Nanobody substitutions at the surface of an LSM domain protein

Let us begin with a glycine. It sat in a strand of our target, an LSM domain protein, just after a phenylalanine and a tyrosine, and its backbone was hydrogen-bonded directly to the backbone of a nanobody. Every structure and binding outcome here was computed, with no experimental measurement behind it.

The target sequence: MTYDEVKRFLHKKIIVTDIDGNRIKGIFTNTVSEYDTSSGKEEIELDAGKVFYGIPLDEIKDIIEIK

The starting nanobody: QVQLQESGGGLVQAGGSLRLSCAASERSDSIHTVGWFRQGPGKEREFAAAILLRLSTTYYADSVKGRFTISRDNDKNTVYLQMNSLKPDDTAVYYCAAREKKGVDGLDDENEYDYWGQGTQVTVSS

The predicted pose of the binder on its target:
């Protein structure tokens, strides 16, 4: 996905489905520029409580908002 | 069998940086995740960070988020933990571990990891 496609989910509780079919639940807290990630790609940051995920935008297949 | 060897540990002053390396003895197509765990003096071993090897998804404990960065090289035989803004509370033996299980469930559970290094000591002085 692109930044323009994901930005509406910022600060929402979401489920990310990646391109391998993994489902990752958390609060979309931030985007991280490609210059600050170990992947060298723009990523989203998900807060899952105990842990945080960094997910490259090009590895995201779909996002749904949950309430 | 895959054997893991950590390196890069040592003594550093608070606010300093270290980079840990985890080298695998051989490439294994059955390994899907590499993680770092740590055990401080008198504490239980706790999760620090993990990275998927097929995708580039990273996973961080809250206590290290924004300070530690996990990465891997292009051949995927070596995983790194860049540790910045180190605090005395980061003093621990750091272990790398490898997991054959696919997916993202239980990445912070040490019982999900199949192979373990011997550990490298990181000491952060005030």
């Amino acid at each position: 996905m692109t930044y323009d496609e994901v930005k509406r989910f910022l600060h929402k509780k979401i489920i990310v489905t990646d391109i391998d079919g993994n489902r990752i639940k958390g609060i979309f807290t931030n985007t991280v520029s490609e210059y600050d990630t170990s992947s060298g790609k723009e990523e989203i940051e998900l807060d899952a409580g105990k842990v945080f995920y960094g997910i490259p935008l090009d590895e995201i297949k779909d996002i749904i908002e949950i309430k | 069998q895959v054997q893991l060897q950590e390196s890069g540990g040592g003594l550093v002053q608070a606010g300093g940086s270290l980079r840990l390396s985890c080298a695998a003895s051989e490439r294994s197509d059955s390994i899907h995740t590499v993680g770092w765990f740590r055990q401080g003096p008198g504490k239980e071993r706790e999760f620090a960070a993990a990275i998927l090897l097929r995708l580039s998804t990273t996973y961080y404990a809250d206590s290290v988020k924004g300070r530690f960065t996990i990465s891997r090289d292009n051949d995927k035989n070596t995983v790194y933990l860049q540790m910045n803004s180190l605090k005395p509370d980061d003093t621990a033996v750091y272990y790398c571990a490898a997991r054959e299980k696919k997916g993202v469930d239980g990445l912070d559970d040490e019982n999900e990891y199949d192979y373990w290094g011997q550990g490298t000591q990181v000491t952060v002085s005030s």

Residues are numbered sequentially along each chain, not by an antibody scheme. At the start, binder Thr58, Tyr60 and Asp62 paired their backbones with target Gly54, Phe52 and Lys50, respectively. Binder Arg54 and Lys65 formed salt bridges with target Asp20 and Glu45, while Val104 in the binder's CDR3 rested against target Asn22 and Ile24. Each variant was made from, and compared with, the best design so far, which we will call the reference.

1. The prediction for p.Arg54Met, in CDR2, was that binding would probably be compromised. The arginine had lain against target Asp20 and formed a salt bridge with it. Methionine is also long and flexible but has no charge, so losing that pairing was a plausible cause. The variant could not be placed reliably on the target, and the starting design remained the reference.

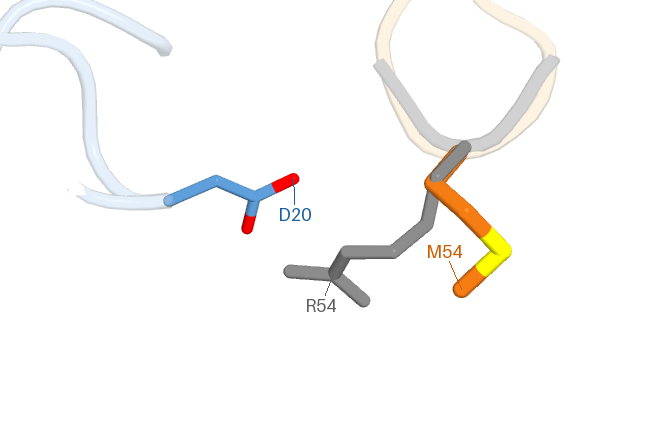
The p.Arg54Met substitution beside target Asp20, with the old side chain in gray, the new one in orange and the target in blue. Each close-up shows one of several predicted models, with close polar atoms joined by dashes; some don't hold up in repeat predictions, and the text doesn't count them.

2. The sequence containing p.Ser56Tyr, also in CDR2, was predicted to bind far more tightly. The serine had offered a hydrogen bond from its backbone to target Glu59. Tyrosine kept that bond, settled against the target loop at Ser38 and Ser39, and hydrogen-bonded to the Ser38 backbone. Elsewhere, binder Asp62 gained contact with target Lys50. A long, flat side chain with a polar tip apparently reached a surface that serine could not. This became the reference.

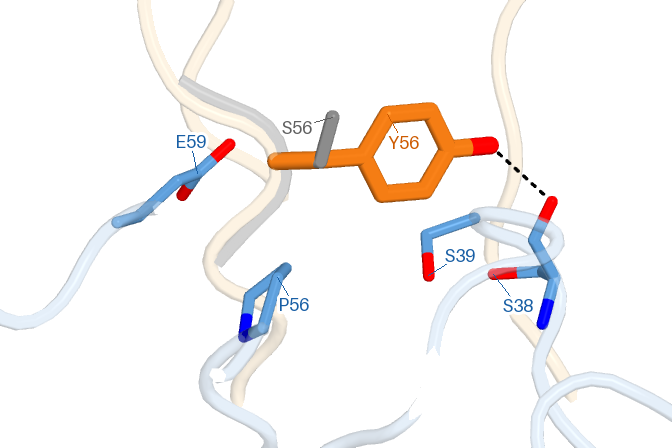
The p.Ser56Tyr substitution with target Ser38, Ser39, Pro56 and Glu59.

3. The computed binding call for p.Thr57Gly, next along CDR2, was a large loss. The threonine had only grazed the target, at Asp18, Ile24, Glu59 and the stretch from Tyr53 to Pro56. The glycine variant gave no dependable complex and was set aside. Glycine can loosen a backbone, but such light contacts did not themselves explain the size of the loss.

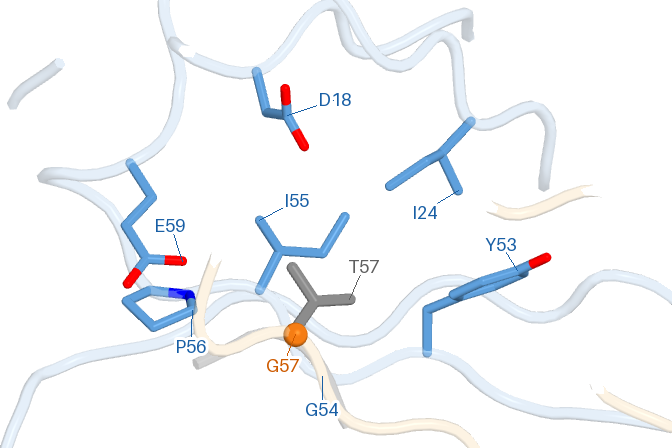
The p.Thr57Gly variant laid onto the reference pose, near target Asp18, Ile24, Tyr53 to Pro56, and Glu59.

4. With p.Thr57Gly/p.Thr58His, the modelled binder appeared to bind much less tightly. It also sat differently on the target. Binder position 58 now paired its backbone with target Phe52 instead of Gly54, and binder Gly57 brushed target Val51, Phe52 and Tyr53. The shifted pairing may have been a poorer fit, although we cannot assign the shift to either substitution. Neither was kept at this step.

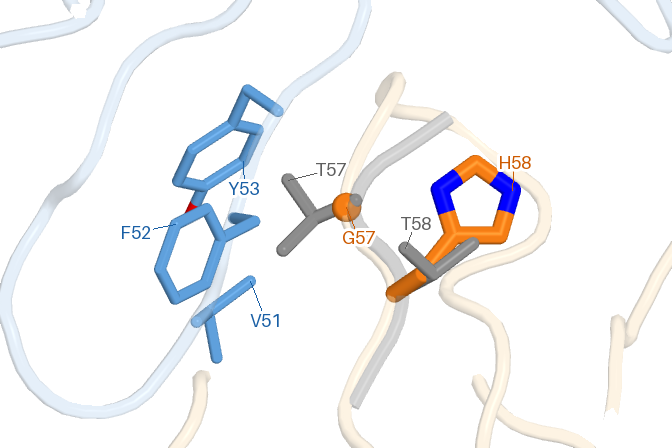
The p.Thr57Gly/p.Thr58His substitutions with target Val51, Phe52 and Tyr53, the earlier binder laid onto the variant's pose.

5. With p.Thr58His/p.Tyr59Phe/p.Val104Ile made across CDR2 and CDR3, binding was expected to improve. Binder His58 kept threonine's hydrogen bonds to target Gly54 and added close packing there, plausibly because a glycine leaves room for a ring. Binder Phe59 stayed against target Tyr53 but left Val51, and binder Ile104 met target Asn22 and Ile24 as valine had. Binder Thr57 gained hydrogen bonds to target Glu59, while binder Asp62 lost its packing against target Lys50. No single substitution could take the credit, and all three entered the reference.

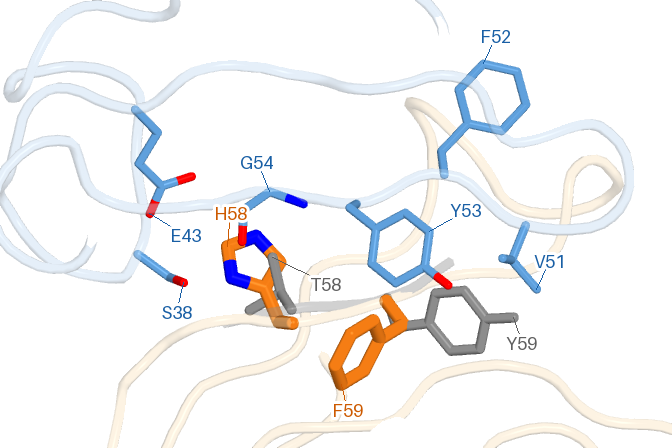
The p.Thr58His/p.Tyr59Phe substitutions with target Ser38, Glu43 and Val51 to Gly54.

6. The sequence containing p.Ile104Trp/p.Leu107Lys, both in CDR3, was predicted to bind more loosely. Tryptophan retained target Asn22 and Ile24, spread onto Arg23 and Tyr53, and hydrogen-bonded to the Arg23 backbone. Lysine kept leucine's contact with target Tyr53 and added a hydrogen bond. These richer contacts did not explain the loss, though fitting a bulky ring or partly burying a charge may have carried a cost. The reference stood.

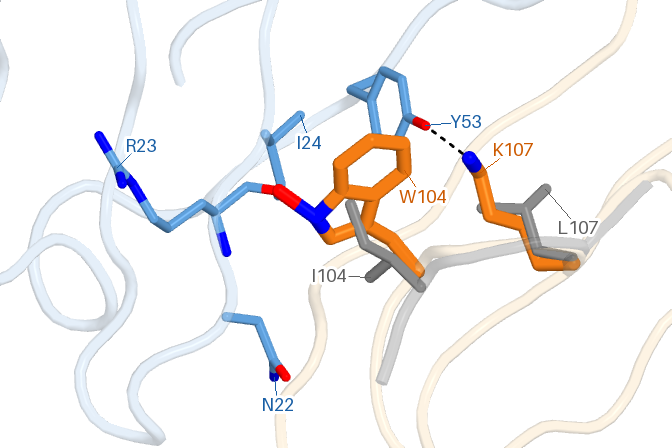
The p.Ile104Trp/p.Leu107Lys substitutions with target Asn22, Arg23, Ile24 and Tyr53.

7. The computed call for p.Thr57Gly, now made in the updated reference, was a large loss. Here the threonine had been hydrogen-bonding to target Glu59 through both its backbone and its side chain. Glycine removed the hydroxyl, which may have mattered in this setting, but there was no trustworthy pose to inspect. The reference was unchanged.

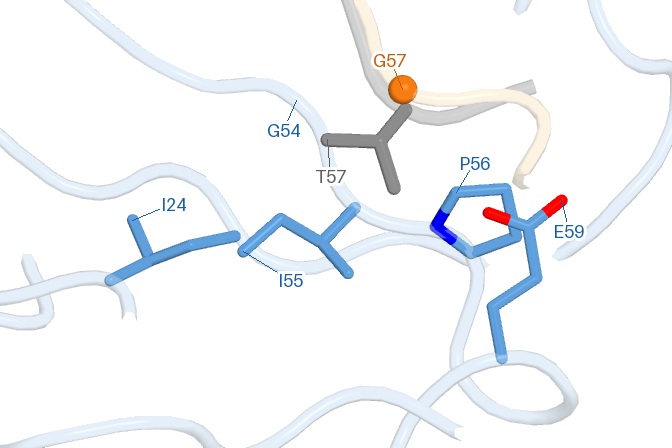
The p.Thr57Gly variant laid onto the reference pose, near target Ile24, Gly54, Ile55, Pro56 and Glu59.

8. With p.Ile31Val, in CDR1, the modelled binder appeared to bind about as tightly as before. Neither residue made lasting contact with the target, so shortening the side chain by one carbon presumably left the interface alone. The reference kept its isoleucine.

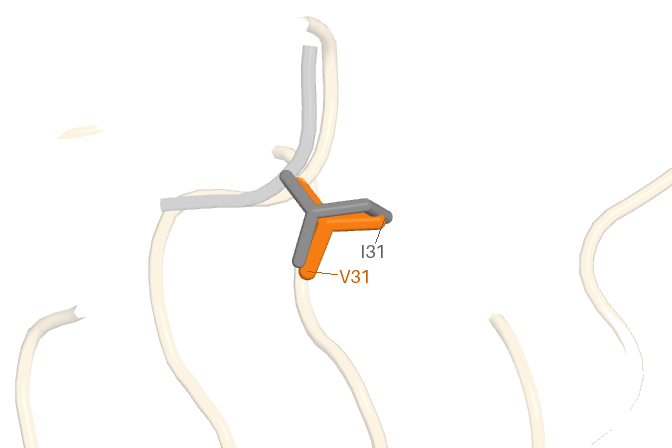
The p.Ile31Val substitution in the binder.

9. The prediction for p.Tyr56His was that binding would be severely compromised. Histidine lay against target Ser39, Pro56 and Glu59, keeping the backbone hydrogen bond to Glu59 and adding one from its side chain. However, it lost tyrosine's packing and hydrogen bond at target Ser38. Binder Thr57 also lost its bonds to target Glu59, and binder His58 its side-chain bond to target Gly54. The smaller ring seemed unable to span the same gap, and tyrosine stayed.

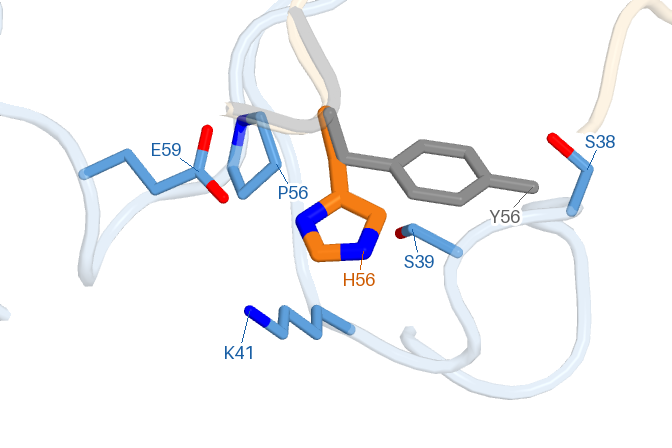
The p.Tyr56His substitution with target Ser38, Ser39, Lys41, Pro56 and Glu59.

10. The sequence containing p.Tyr56Arg/p.Phe59Tyr/p.Asp108Ser was predicted to bind far more loosely. Arginine kept contact with target Ser39 and Glu59 but gave up Ser38, and brought its positive charge close to target Lys41. Binder Tyr59 regained target Val51, which Ser108 in CDR3, unlike the aspartate, scarcely reached. Binder Thr69 picked up target Ser38, while binder His58 lost its side-chain bond to target Gly54. Charge repulsion and the missing ring at binder position 56 were reasonable suspects, though neither was isolated. Nothing was carried forward.

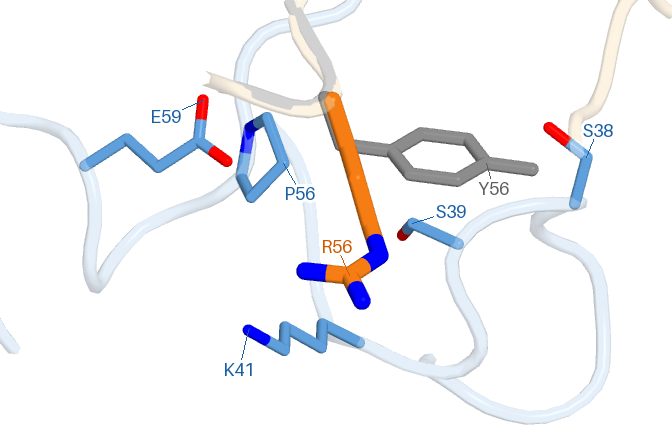
The p.Tyr56Arg substitution with target Ser38, Ser39, Lys41, Pro56 and Glu59.

11. The computed call for p.Thr57Gly/p.Asp108Thr was a gain. Glycine gave up threonine's hydrogen bonds to target Glu59, and binder Thr108 only skimmed target Val51, where aspartate had packed. Binder Tyr56 gained contact with target Pro56, but binder His58 lost its side-chain bond to target Gly54, and binder Asp62 its backbone pairing with target Lys50. These contacts did not explain the improvement. Since the same glycine had featured in three large predicted losses, its effect seemed to depend on the surrounding sequence, here on binder position 108. The pair entered the reference together.

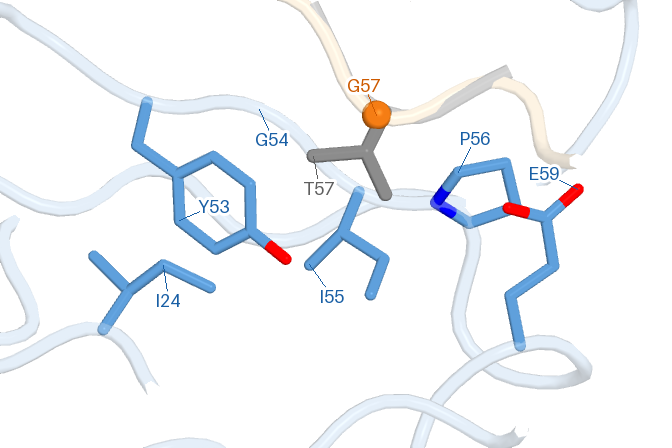
The p.Thr57Gly substitution with target Ile24, Tyr53 to Pro56, and Glu59.

12. With p.Ile104Leu, the modelled binder appeared to bind with roughly unchanged tightness. Leucine covered target Asn22 and Ile24 as isoleucine had, suggesting that this patch accepted either branching pattern. Binder His58 gained packing against target Glu43, and binder Phe59 against target Ile24, without a clear benefit. Isoleucine remained in the reference.

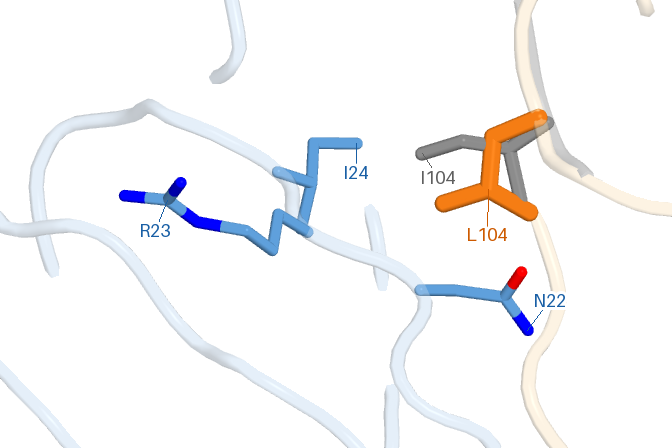
The p.Ile104Leu substitution with target Asn22, Arg23 and Ile24.

13. With p.Arg54Tyr/p.Leu55Val/p.Phe59Ile made in CDR2, binding was expected to be badly compromised. Binder Tyr54 lost the salt bridge to target Asp20 and found no stable partner. Leucine had nestled against target Asp18, Ile19, Asp20 and Glu59, whereas the shorter valine merely brushed target Asn22. Binder Ile59 met target Val51 instead of Tyr53, and binder Tyr56 lost its hold on target Ser38. Several anchors seemed to have slipped at once, and the reference stood.

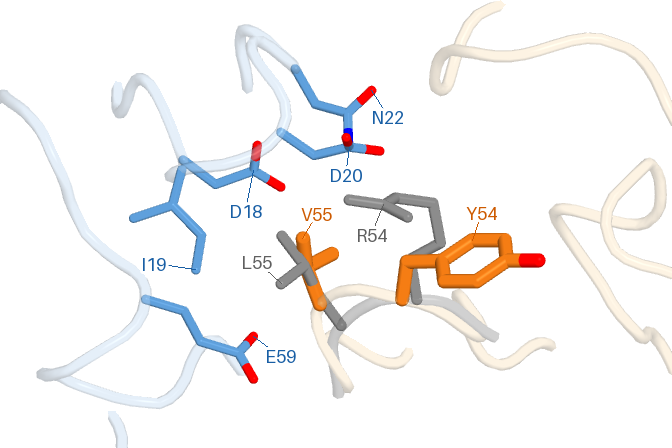
The p.Arg54Tyr/p.Leu55Val substitutions with target Asp18, Ile19, Asp20, Asn22 and Glu59.

14. The sequence containing p.Leu55Pro/p.His58Tyr/p.Ile104Leu was predicted to bind far more loosely, and no reliable pose emerged. Leucine at binder position 104 had been tolerated alone, which pointed toward the CDR2 substitutions. Proline restricts the backbone and lacks the reach that binder Leu55 had toward target Asp18 to Asp20. Tyrosine may not have fitted where binder His58 had lain against target Gly54 and hydrogen-bonded to target Glu43. The variant was dropped.

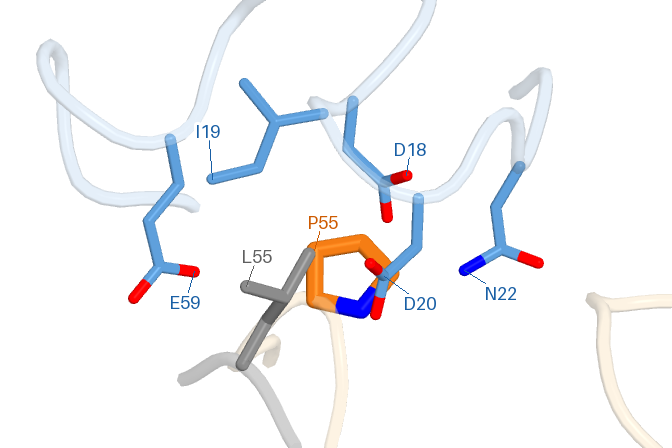
The p.Leu55Pro substitution, with the variant laid onto the reference pose, near target Asp18, Ile19, Asp20, Asn22 and Glu59.

15. The computed call for p.Leu52Tyr/p.Ile104Met was a large loss. Binder Leu52, in CDR2, had hardly met target Asp18 and Asn22, whereas tyrosine pressed against target Asp20 and hydrogen-bonded to it. Methionine preserved the contacts with target Asn22 and Ile24, and binder His58 gained packing against target Glu43. The contacts offered no explanation, although tyrosine might have crowded the aspartate that binder Arg54 already engaged. Neither substitution was kept.

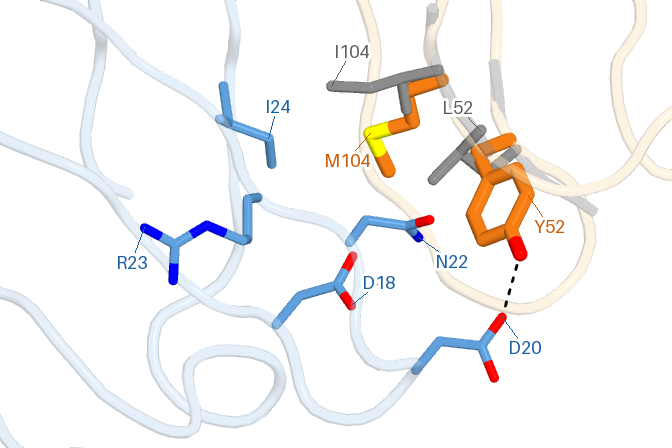
The p.Leu52Tyr/p.Ile104Met substitutions with target Asp18, Asp20, Asn22, Arg23 and Ile24.

16. With p.Leu55Phe/p.Tyr56Leu/p.His58Ser, the modelled binder appeared to bind much less tightly, and its position on the target was uncertain. Phenylalanine added bulk where leucine had fitted against target Asp18 to Asp20 and Glu59. Binder Leu56 had no hydroxyl to offer target Ser38, and binder Ser58 lacked the ring that had reached target Glu43 and Gly54. Any of these could have contributed, and the reference was retained.

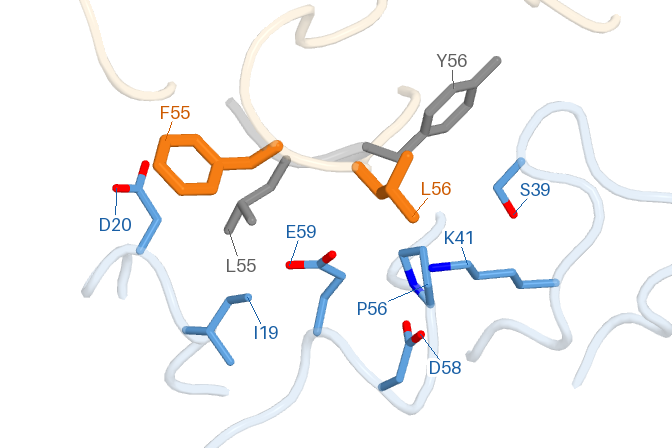
The p.Leu55Phe/p.Tyr56Leu substitutions with target Ile19, Asp20, Ser39, Lys41, Pro56, Asp58 and Glu59.

The best design overall was therefore variant 11, carrying p.Ser56Tyr/p.Thr57Gly/p.Thr58His/p.Tyr59Phe/p.Val104Ile/p.Asp108Thr. It was predicted to bind far better than the starting nanobody, and its interface was modelled with confidence.

Its sequence: QVQLQESGGGLVQAGGSLRLSCAASERSDSIHTVGWFRQGPGKEREFAAAILLRLYGHFYADSVKGRFTISRDNDKNTVYLQMNSLKPDDTAVYYCAAREKKGIDGLTDENEYDYWGQGTQVTVSS

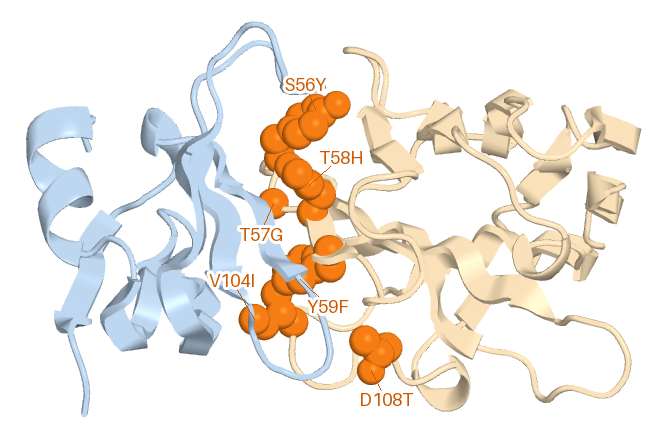
The whole final complex, with the target in pale blue, the binder in pale orange and the side chains that differ from the start as orange spheres.

So what did this target want from a binder? The predictions favored an interface built around CDR2, with the backbone at binder positions 58 and 60 paired to target Gly54 and Phe52. The clearest side-chain preference was tyrosine at binder position 56, long enough to pack against target Ser38 and hydrogen-bond to it. They also favored a positively charged arginine at binder position 54, facing target Asp20.

Other preferences rested on combined substitutions and were less certain: binder Leu55 against target Asp18 to Asp20 and Glu59, binder His58 between target Gly54 and Glu43, and an aromatic ring at binder position 59 against target Tyr53. At binder position 104, a medium-sized hydrophobic side chain, isoleucine or leucine, suited target Asn22 and Ile24. The framework contributed too, although it was never varied: binder Phe47 met target Val51, binder Asp62 and Lys65 lay against target Phe52, that lysine paired with target Glu45, and the backbone of binder Ile70 bonded to target Ser38.

The predictions argued against removing the charge at binder position 54, replacing the tyrosine at 56, or using glycine at 57 without threonine at 108. More tentatively, they disfavored a positive charge near target Lys41, a reshaped side chain at binder position 55, and the combinations that put large rings at binder positions 52 or 104, even when those rings added contacts.